# Mutating a minibinder against a DUF1653 protein

The target is a DUF1653 domain-containing protein from Eubacteriales, or possibly one domain of it.

Target sequence: MQNREIIVPGTLMKHFKGMLYQIVSIAIHSETREEYVVYQALYGDFKTYIRPLDMFLSEVDHEKYPDVTQKFRFEVYMPEKTVEKSTSSVPVEESSELDAMLQEIHLQHSIKTKESESVDTHQVLLDFLDARSHQDKLEQLDLMKKHVDSHIVNSMAISMDIVLATDTVEEQLEEIRNCLLTHIRFEDRRLR

Starting binder sequence: MSRFSREEQRRFIRRVLRAFVRHNIIGAQLARQVRRIFRGRNFKSAREFLQFARLILEIILSQ

In silico complex, binder last:
């Protein structure tokens, strides 16, 4: 069990599968008094999740993931800081520096987009199927929604024994998401 | 370097997010979520904030 003192608002956390999150707070369930970590994804629509504190601090199942070197499911992520420079001695014009930043990043993204086109949709589905908890499946679903076609969504529905009632991939993804939320709510009441 | 007060940070965050929306980098809904990310941290300087904003933009644009 990892030290709970790392759960500080603003802290960046890296999930062992590589996703990044930011800690929002610890919340207390008003009826059960159980503690939950509130954290926000740095991917997709930047959704906010909750997870029981003890589950958030838990270790990676290395029998299931033998190639993972990370000990805990979430570990503190320290983005590379710029070296302290003498830039503090140079007047900073906020609007001109912002415009320069936007132009530079936009150009860099154009170049990187051409290089990083490969998304393995098969692996995306396998990661969803392989996730054991409904919370992990939910986070995986939110990560992958831009990469899902009708074939993938049907495979996910079959894996969950869901009969899809809607016609578009977007609506069908919402059906799967709602089913996951229902399972999570039921599990939370029973196990916590 | 002069201090980067909480009010100055909020003003600068607002200006940066408006620029992101104006340049069509992010939509209004995502801008609300990104604002929560920025306001959830304290920054010692405008430059430190811009470095973090750069990280967030790279994440957004890589997806």
């Amino acid at each position: 069990m990892q030290n709970r003192e790392i759960i500080v608002p603003g802290t960046l956390m890296k999930h062992f599968k590589g996703m990044l999150y930011q800690i929002v707070s610890i919340a207390i369930h008003s009826e059960t008094r159980e503690e939950y970590v509130v954290y926000q994804a740095l991917y997709g629509d930047f959704k906010t999740y909750i997870r029981p504190l003890d589950m958030f601090l838990s270790e990676v199942d290395h029998e299931k993931y033998p190639d993972v070197t990370q000990k805990f499911r979430f570990e503190v992520y320290m983005p590379e800081k710029t070296v302290e420079k003498s830039t503090s001695s140079v007047p900073v014009e906020e609007s001109s520096e912002l415009d320069a930043m936007l132009q530079e990043i936009h150009l860099q993204h154009s170049i990187k987009t051409k290089e990083s086109e490969s998304v393995d949709t098969h692996q995306v589905l396998l990661d969803f199927l392989d996730a054991r908890s409904h919370q992990d499946k939910l986070e995986q679903l939110d990560l992958m929604k831009k990469h899902v076609d009708s074939h993938i969504v049907n495979s996910m529905a079959i894996s969950m024994d869901i009969v899809l009632a809607t016609d578009t991939v977007e609506e069908q993804l919402e059906e799967i998401r709602n089913c996951l939320l229902t399972h999570i709510r039921f599990e939370d009441r029973r196990l916590r | 370097m002069s201090r980067f007060s909480r009010e100055e940070q909020r003003r600068f965050i607002r200006r940066v997010l408006r620029a992101f929306v104006r340049h069509n980098i992010i939509g209004a809904q995502l801008a609300r979520q990104v604002r929560r990310i920025f306001r959830g941290r304290n920054f010692k300087s405008a430059r430190e904030f811009l470095q973090f904003a750069r990280l967030i933009l790279e994440i957004i644009l890589s997806q």

Every structure and every effect on binding described here comes from computer prediction, not measurement.

1. Does Ala19Met/Ile56Tyr improve the binder's fit to the target? No, predicted binding is far worse than for the starting design. Binder Ala19, in helix 1, rests against target Leu98, while Ile56, in helix 3, lies against target Leu42 and Phe46. Both replacements are bulkier and may crowd these hydrophobic contacts, but the candidate cannot be placed reliably on the target, so the cause is uncertain.

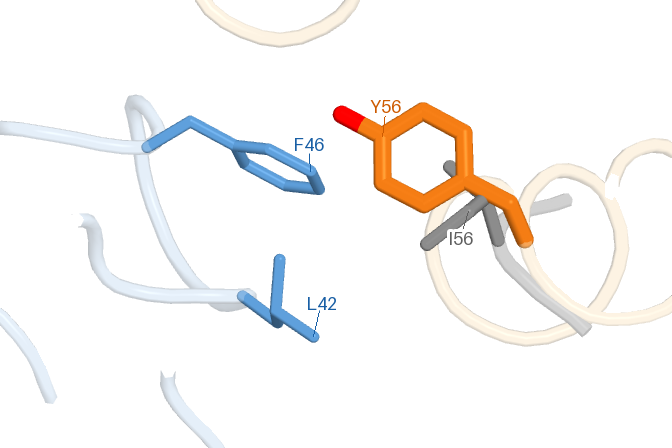
Ile56Tyr laid onto the earlier pose beside target Leu42 and Phe46, with the old side chain gray, the new one orange and target residues blue. In every panel, a dashed line is a polar contact in that particular model; a bond that most other predictions lack is treated as absent in the text.

2. Does Arg41Val/Phe52Lys cost us any binding? Yes, a large loss is predicted, and no dependable pose emerges. The binder's loop residue Arg41 hydrogen-bonds to the backbone of target Gly10 and touches Gln22, and Phe52 in helix 3 covers target Leu12. A valine side chain cannot make that bond, and lysine brings a charge to a nonpolar contact. Either could be responsible.

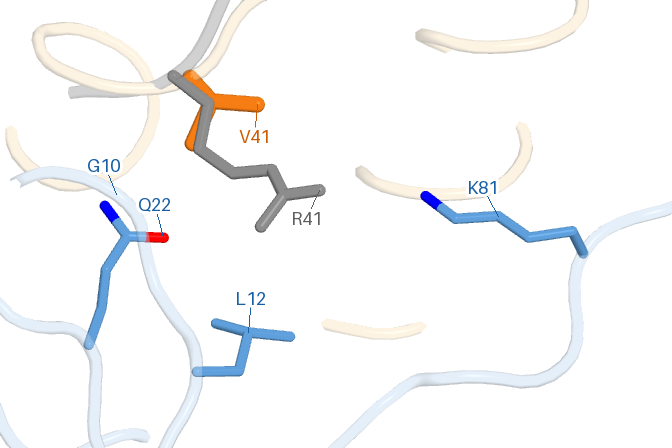
Arg41Val laid onto the earlier pose, with target Gly10, Leu12, Gln22 and Lys81.

3. Is binding better after Ile37Val/Asn42Arg, or not? Not better; it is predicted to be about the same. In helix 2, Val37 keeps isoleucine's backbone hydrogen bond to target Gln22 and its packing on Leu42 and Phe46, losing contact with Gln40. Binder position 42, in a loop, has no lasting contact as either residue. The pose shifts, trading a few contacts for others, and the starting design remains the current lead.

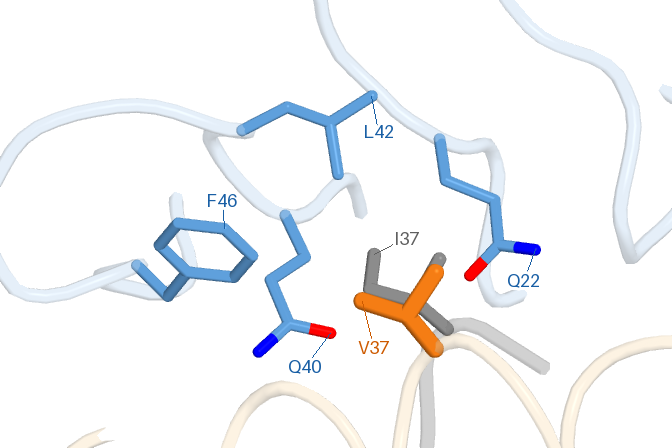
Ile37Val with target Gln22, Gln40, Leu42 and Phe46.

4. Should we worry that Arg41Leu/Leu50Ile might wreck binding? Yes, it is predicted to worsen sharply, again without a trustworthy pose. Binder Leu50, in helix 3, sits against target Glu97, and isoleucine changes its shape but not its size. Leu41, like Val41, cannot reproduce arginine's bond to target Gly10. The two losses suggest that Arg41 matters, although it never changes alone.

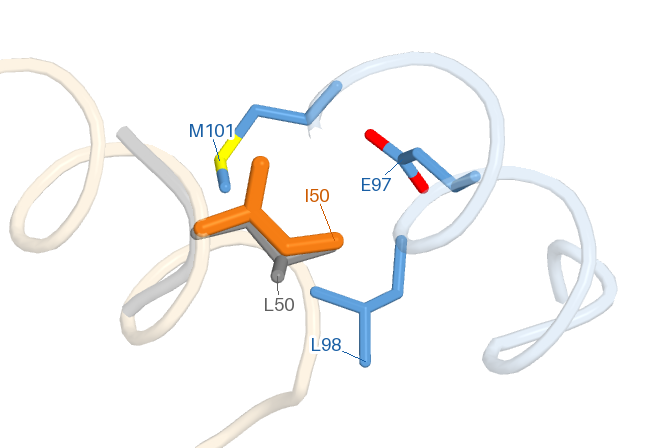
Leu50Ile with target Glu97, Leu98 and Met101.

5. Is Val21Leu/His23Tyr bad news for binding? No, predicted binding rises, and this candidate becomes the current lead. Near the end of helix 1, His23 only grazes target Leu102, whereas Tyr23 lies against target Ile105, His106 and His109 and hydrogen-bonds to His106. Binder position 21 has no consistent contact before or after. The pose also shifts, giving binder Arg15 a salt bridge to target Asp99. The larger ring plausibly suits this helical surface, but the gain belongs to the pair.

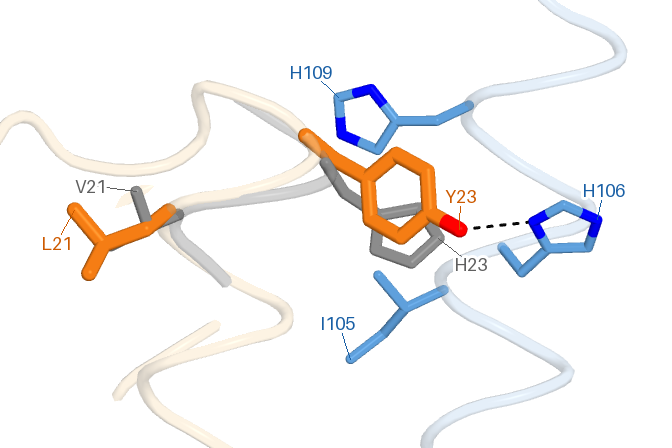
His23Tyr and Val21Leu, with the old binder laid onto the new pose, beside target Ile105, His106 and His109.

6. Is Arg18Lys/Leu50Val a help, a hindrance or neither? A help, by prediction, and both mutations are carried forward. In helix 1, Arg18 has no stable partner, but Lys18 leans on target Leu129 and hydrogen-bonds to its backbone. Val50 touches the same target residues as Leu50 does in the current lead: Glu97, Leu98 and Met101. Binder Arg22, Ala28 and Arg32 also reach target His122, Asn154 and Ile158, respectively, so a broader interface may explain the gain.

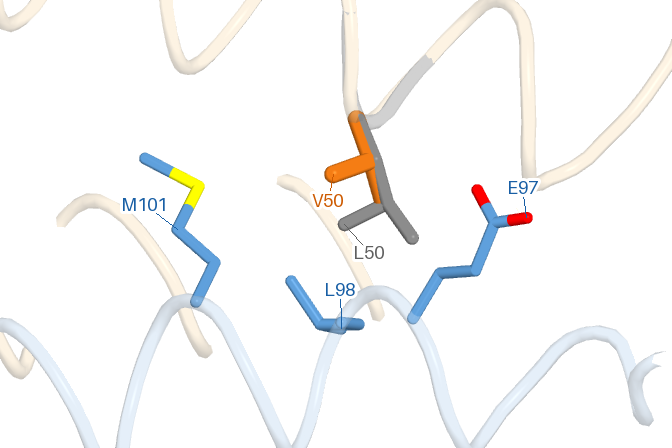
Leu50Val, with the old binder laid onto the new pose, beside target Glu97, Leu98 and Met101.

7. Does Ile37Val/Leu55Phe improve complementarity with the target? Yes, modelled binding improves, making this the current lead. In helix 3, Leu55 hardly reaches target Leu12, while Phe55 nestles among Leu12, Leu20, Tyr77 and Pro79, a hydrophobic patch suited to a broad ring. Val37 keeps its backbone bond to target Gln22 and its packing on Gln40, Leu42 and Phe46. Phe55 is the likelier contributor, since Ile37Val brings no gain in candidate 3, albeit in a different background.

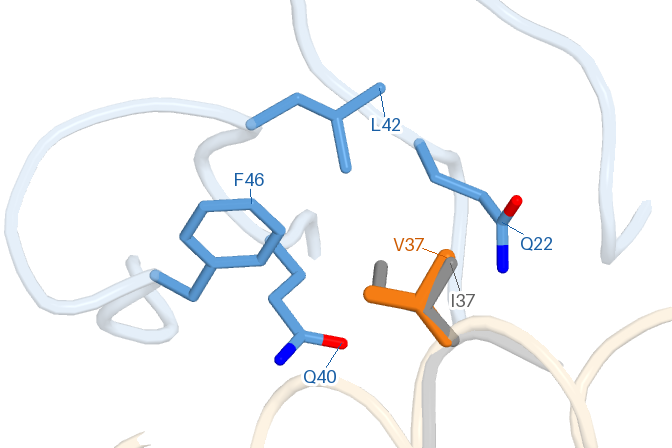
Ile37Val against target Gln22, Gln40, Leu42 and Phe46.

8. Do we pay anything in binding for Tyr23His/Gln33Pro? No, predicted binding roughly holds, and the current lead stays. His23 loses the hydrogen bond to target His106 and the contact with Ser110 but still meets Ile105, His106 and His109. In helix 2, Pro33 gives up the side-chain bond to target Gln40 while keeping the backbone bond and touching Phe46. Neither lost bond looks essential, though new contacts with target His151 and Ile158 may compensate.

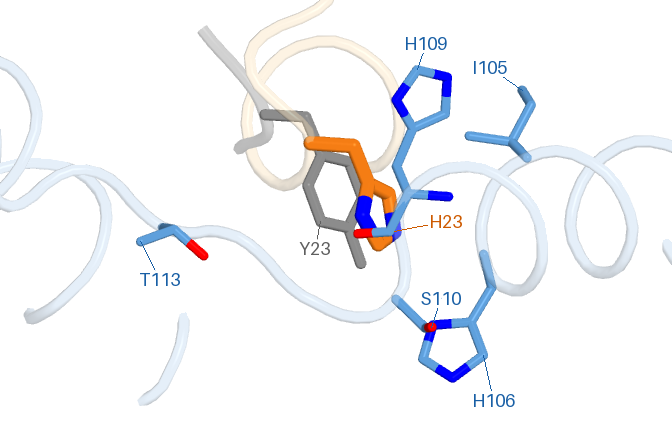
Tyr23His with target Ile105, His106, His109, Ser110 and Thr113.

9. Is binding better with Arg15Val/Arg22Pro, or not? It is predicted to be much worse. Both helix 1 arginines form salt bridges, Arg15 with target Asp99 and Arg22 with target Asp130. Val15 retains only a contact with target Leu98. Pro22 merely brushes target His122, losing the backbone bond to it and the packing on Leu126, and the pose shifts. Lost charge pairing and proline's distortion of the helix are both plausible causes.

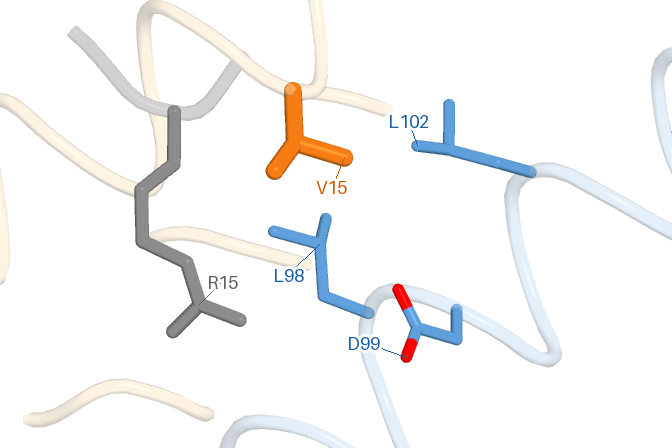
Arg15Val with target Leu98, Asp99 and Leu102.

10. Is there reason to fear Ala19Gly/Ala31Val? Yes, binding is predicted to weaken. Binder position 19 only skims target Leu102 as either residue. In helix 2, Ala31 lightly touches target Ile158, and Val31 instead presses on Ser155. Elsewhere, binder Arg15 and Leu17 lose packing while Arg14 gains a salt bridge to target Asp161. These exchanges give no clear explanation, but glycine and valine both favor helices less than alanine does.

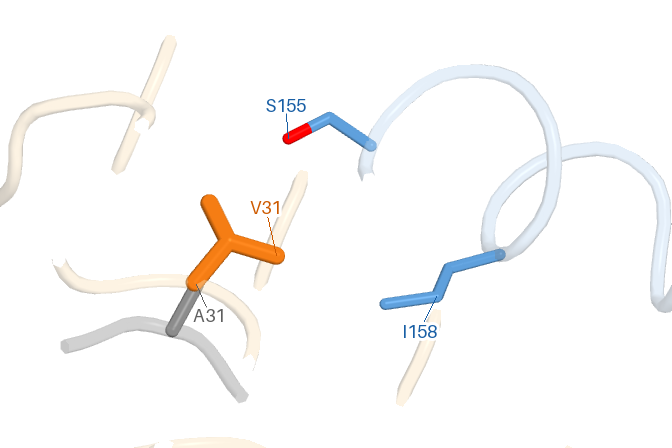
Ala31Val with target Ser155 and Ile158.

11. Does Val16Ala/Arg47Tyr spell trouble for binding? No, the prediction is about neutral, and neither mutation is kept. Binder position 16, in helix 1, stays at the fringe of target Leu102. In helix 3, Tyr47 still lies against target Glu97 but cannot form arginine's salt bridge, which suggests that this charge pair is dispensable.

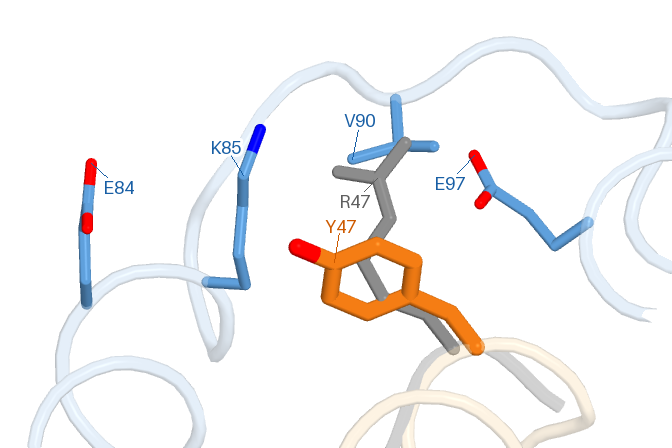
Arg47Tyr with target Glu84, Lys85, Val90 and Glu97.

12. What is the verdict on Asn24Gln/Val37Gln: help, hindrance or neither? A major hindrance to predicted binding. In the loop after helix 1, Gln24 adds a hydrogen bond to target His122, which Asn24 only touches. Gln37 keeps valine's contacts and adds bonds to target Gln22, Gln40 and the Ala41 backbone. The contacts alone do not explain the drop. One possibility is that burying a polar amide beside target Leu42 and Phe46 costs more than those bonds repay.

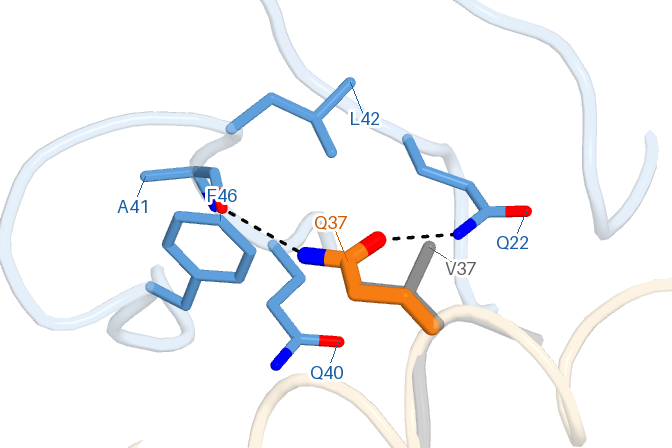
Val37Gln with target Gln22, Gln40, Ala41, Leu42 and Phe46.

13. Does Leu30Met/Arg35Asn make for a better-matched interface? No, computed binding is essentially unchanged, so the current lead stands. Both positions lie in helix 2. Met30 covers target Asp45 and Phe46 just as leucine does, as befits another flexible nonpolar side chain. Asn35 exchanges arginine's salt bridge to target Asp161 for contact with Ile158, with no evident net penalty.

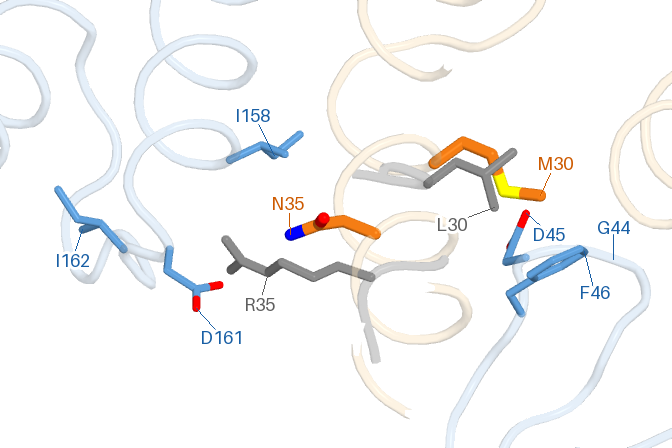
Leu30Met and Arg35Asn with target Gly44, Asp45, Phe46, Ile158, Asp161 and Ile162.

14. Does Val34Pro/Val37Gln come at a cost in binding? Yes, the predicted loss is large. Both binder valines rest on target Phe46, and neither replacement keeps that contact, although Gln37 hydrogen-bonds to target Gln40. Proline may also bend helix 2. Gln37 now appears in two much weaker candidates, whereas isoleucine and valine are both tolerated, which points to a nonpolar preference without isolating it.

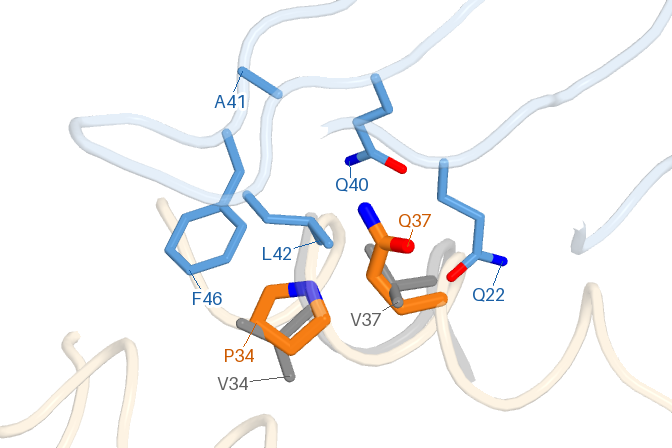
Val37Gln and Val34Pro with target Gln22, Gln40, Ala41, Leu42 and Phe46.

15. Does Arg15Asn/Ala28Glu leave binding better, or not? Not better; the prediction is about level, and the pair is not adopted. Asn15 loses the salt bridge to target Asp99 and scarcely meets Leu98 and Leu102. In helix 2, Glu28 keeps alanine's contact with target Asn154 and adds a hydrogen bond to His151. The effects may cancel, or Arg15 may be expendable, which would implicate Pro22 in candidate 9.

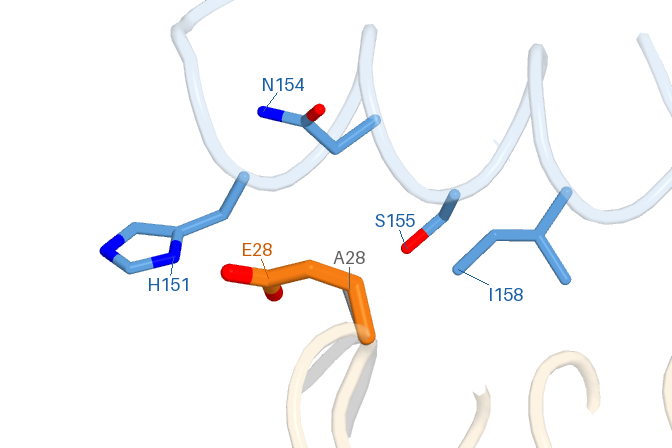
Ala28Glu with target His151, Asn154, Ser155 and Ile158.

16. Should Ile25Leu/Arg36Lys worry us? No, it is expected to leave binding much as it is, and the current lead is retained. Binder Leu25, in the first loop, touches target His109 as isoleucine does. Lys36 in helix 2, like the arginine it replaces, makes only glancing contact with target Gln22 and Gln40. Both mutations preserve the side chain's chemistry.

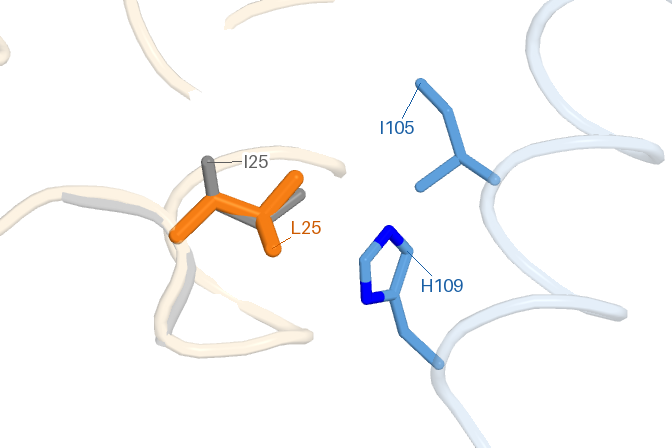
Ile25Leu with target Ile105 and His109.

The best design overall is candidate 7, carrying Arg18Lys/Val21Leu/His23Tyr/Ile37Val/Leu50Val/Leu55Phe. It has a confidently modelled interface and is predicted to bind far better than the starting design.

Final binder sequence: MSRFSREEQRRFIRRVLKAFLRYNIIGAQLARQVRRVFRGRNFKSAREFVQFARFILEIILSQ

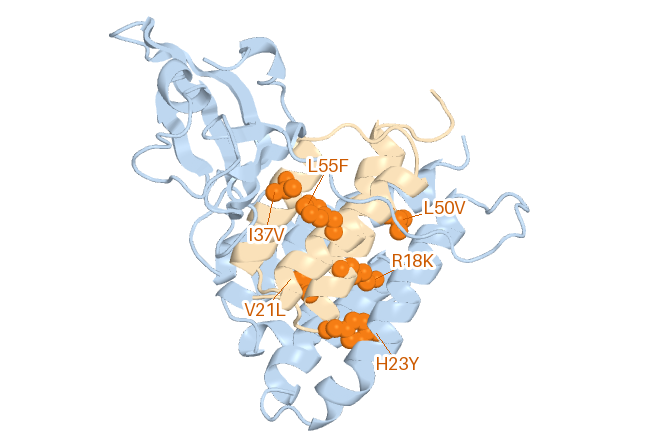
The final complex, with the target pale blue, the binder pale orange and the side chains that differ from the start as orange spheres.

The predictions favor a binder that covers several hydrophobic patches, though paired mutations make each single-position preference an inference. On the target's strands and loops, they favor an aromatic ring at binder position 55 for the Leu12/Leu20/Tyr77/Pro79 patch, with Phe52 alongside, and nonpolar side chains at 30, 34 and 37 around target Phe46. Along the target helix bearing Leu98, Met101 and Ile105, they favor nonpolar packing from binder Phe12, Val50 and Leu57, plus tyrosine or histidine at 23 against target His106 and His109. Binder Leu21 settles against target Ile158 in the final pose.

Among polar contacts, the predictions favor keeping binder Arg41 near target Gly10 and Gln22, Lys18 at target Leu129, and Arg22 at target Asp130. The salt bridges from binder positions 15, 35 and 47 appear negotiable. The changes to avoid, judging from the weaker candidates, are glutamine at 37, aliphatic replacements for Arg41, lysine at 52, tyrosine at 56, methionine or glycine at 19, and proline at 22 or 34. Extra hydrogen bonds alone do not ensure better predicted binding.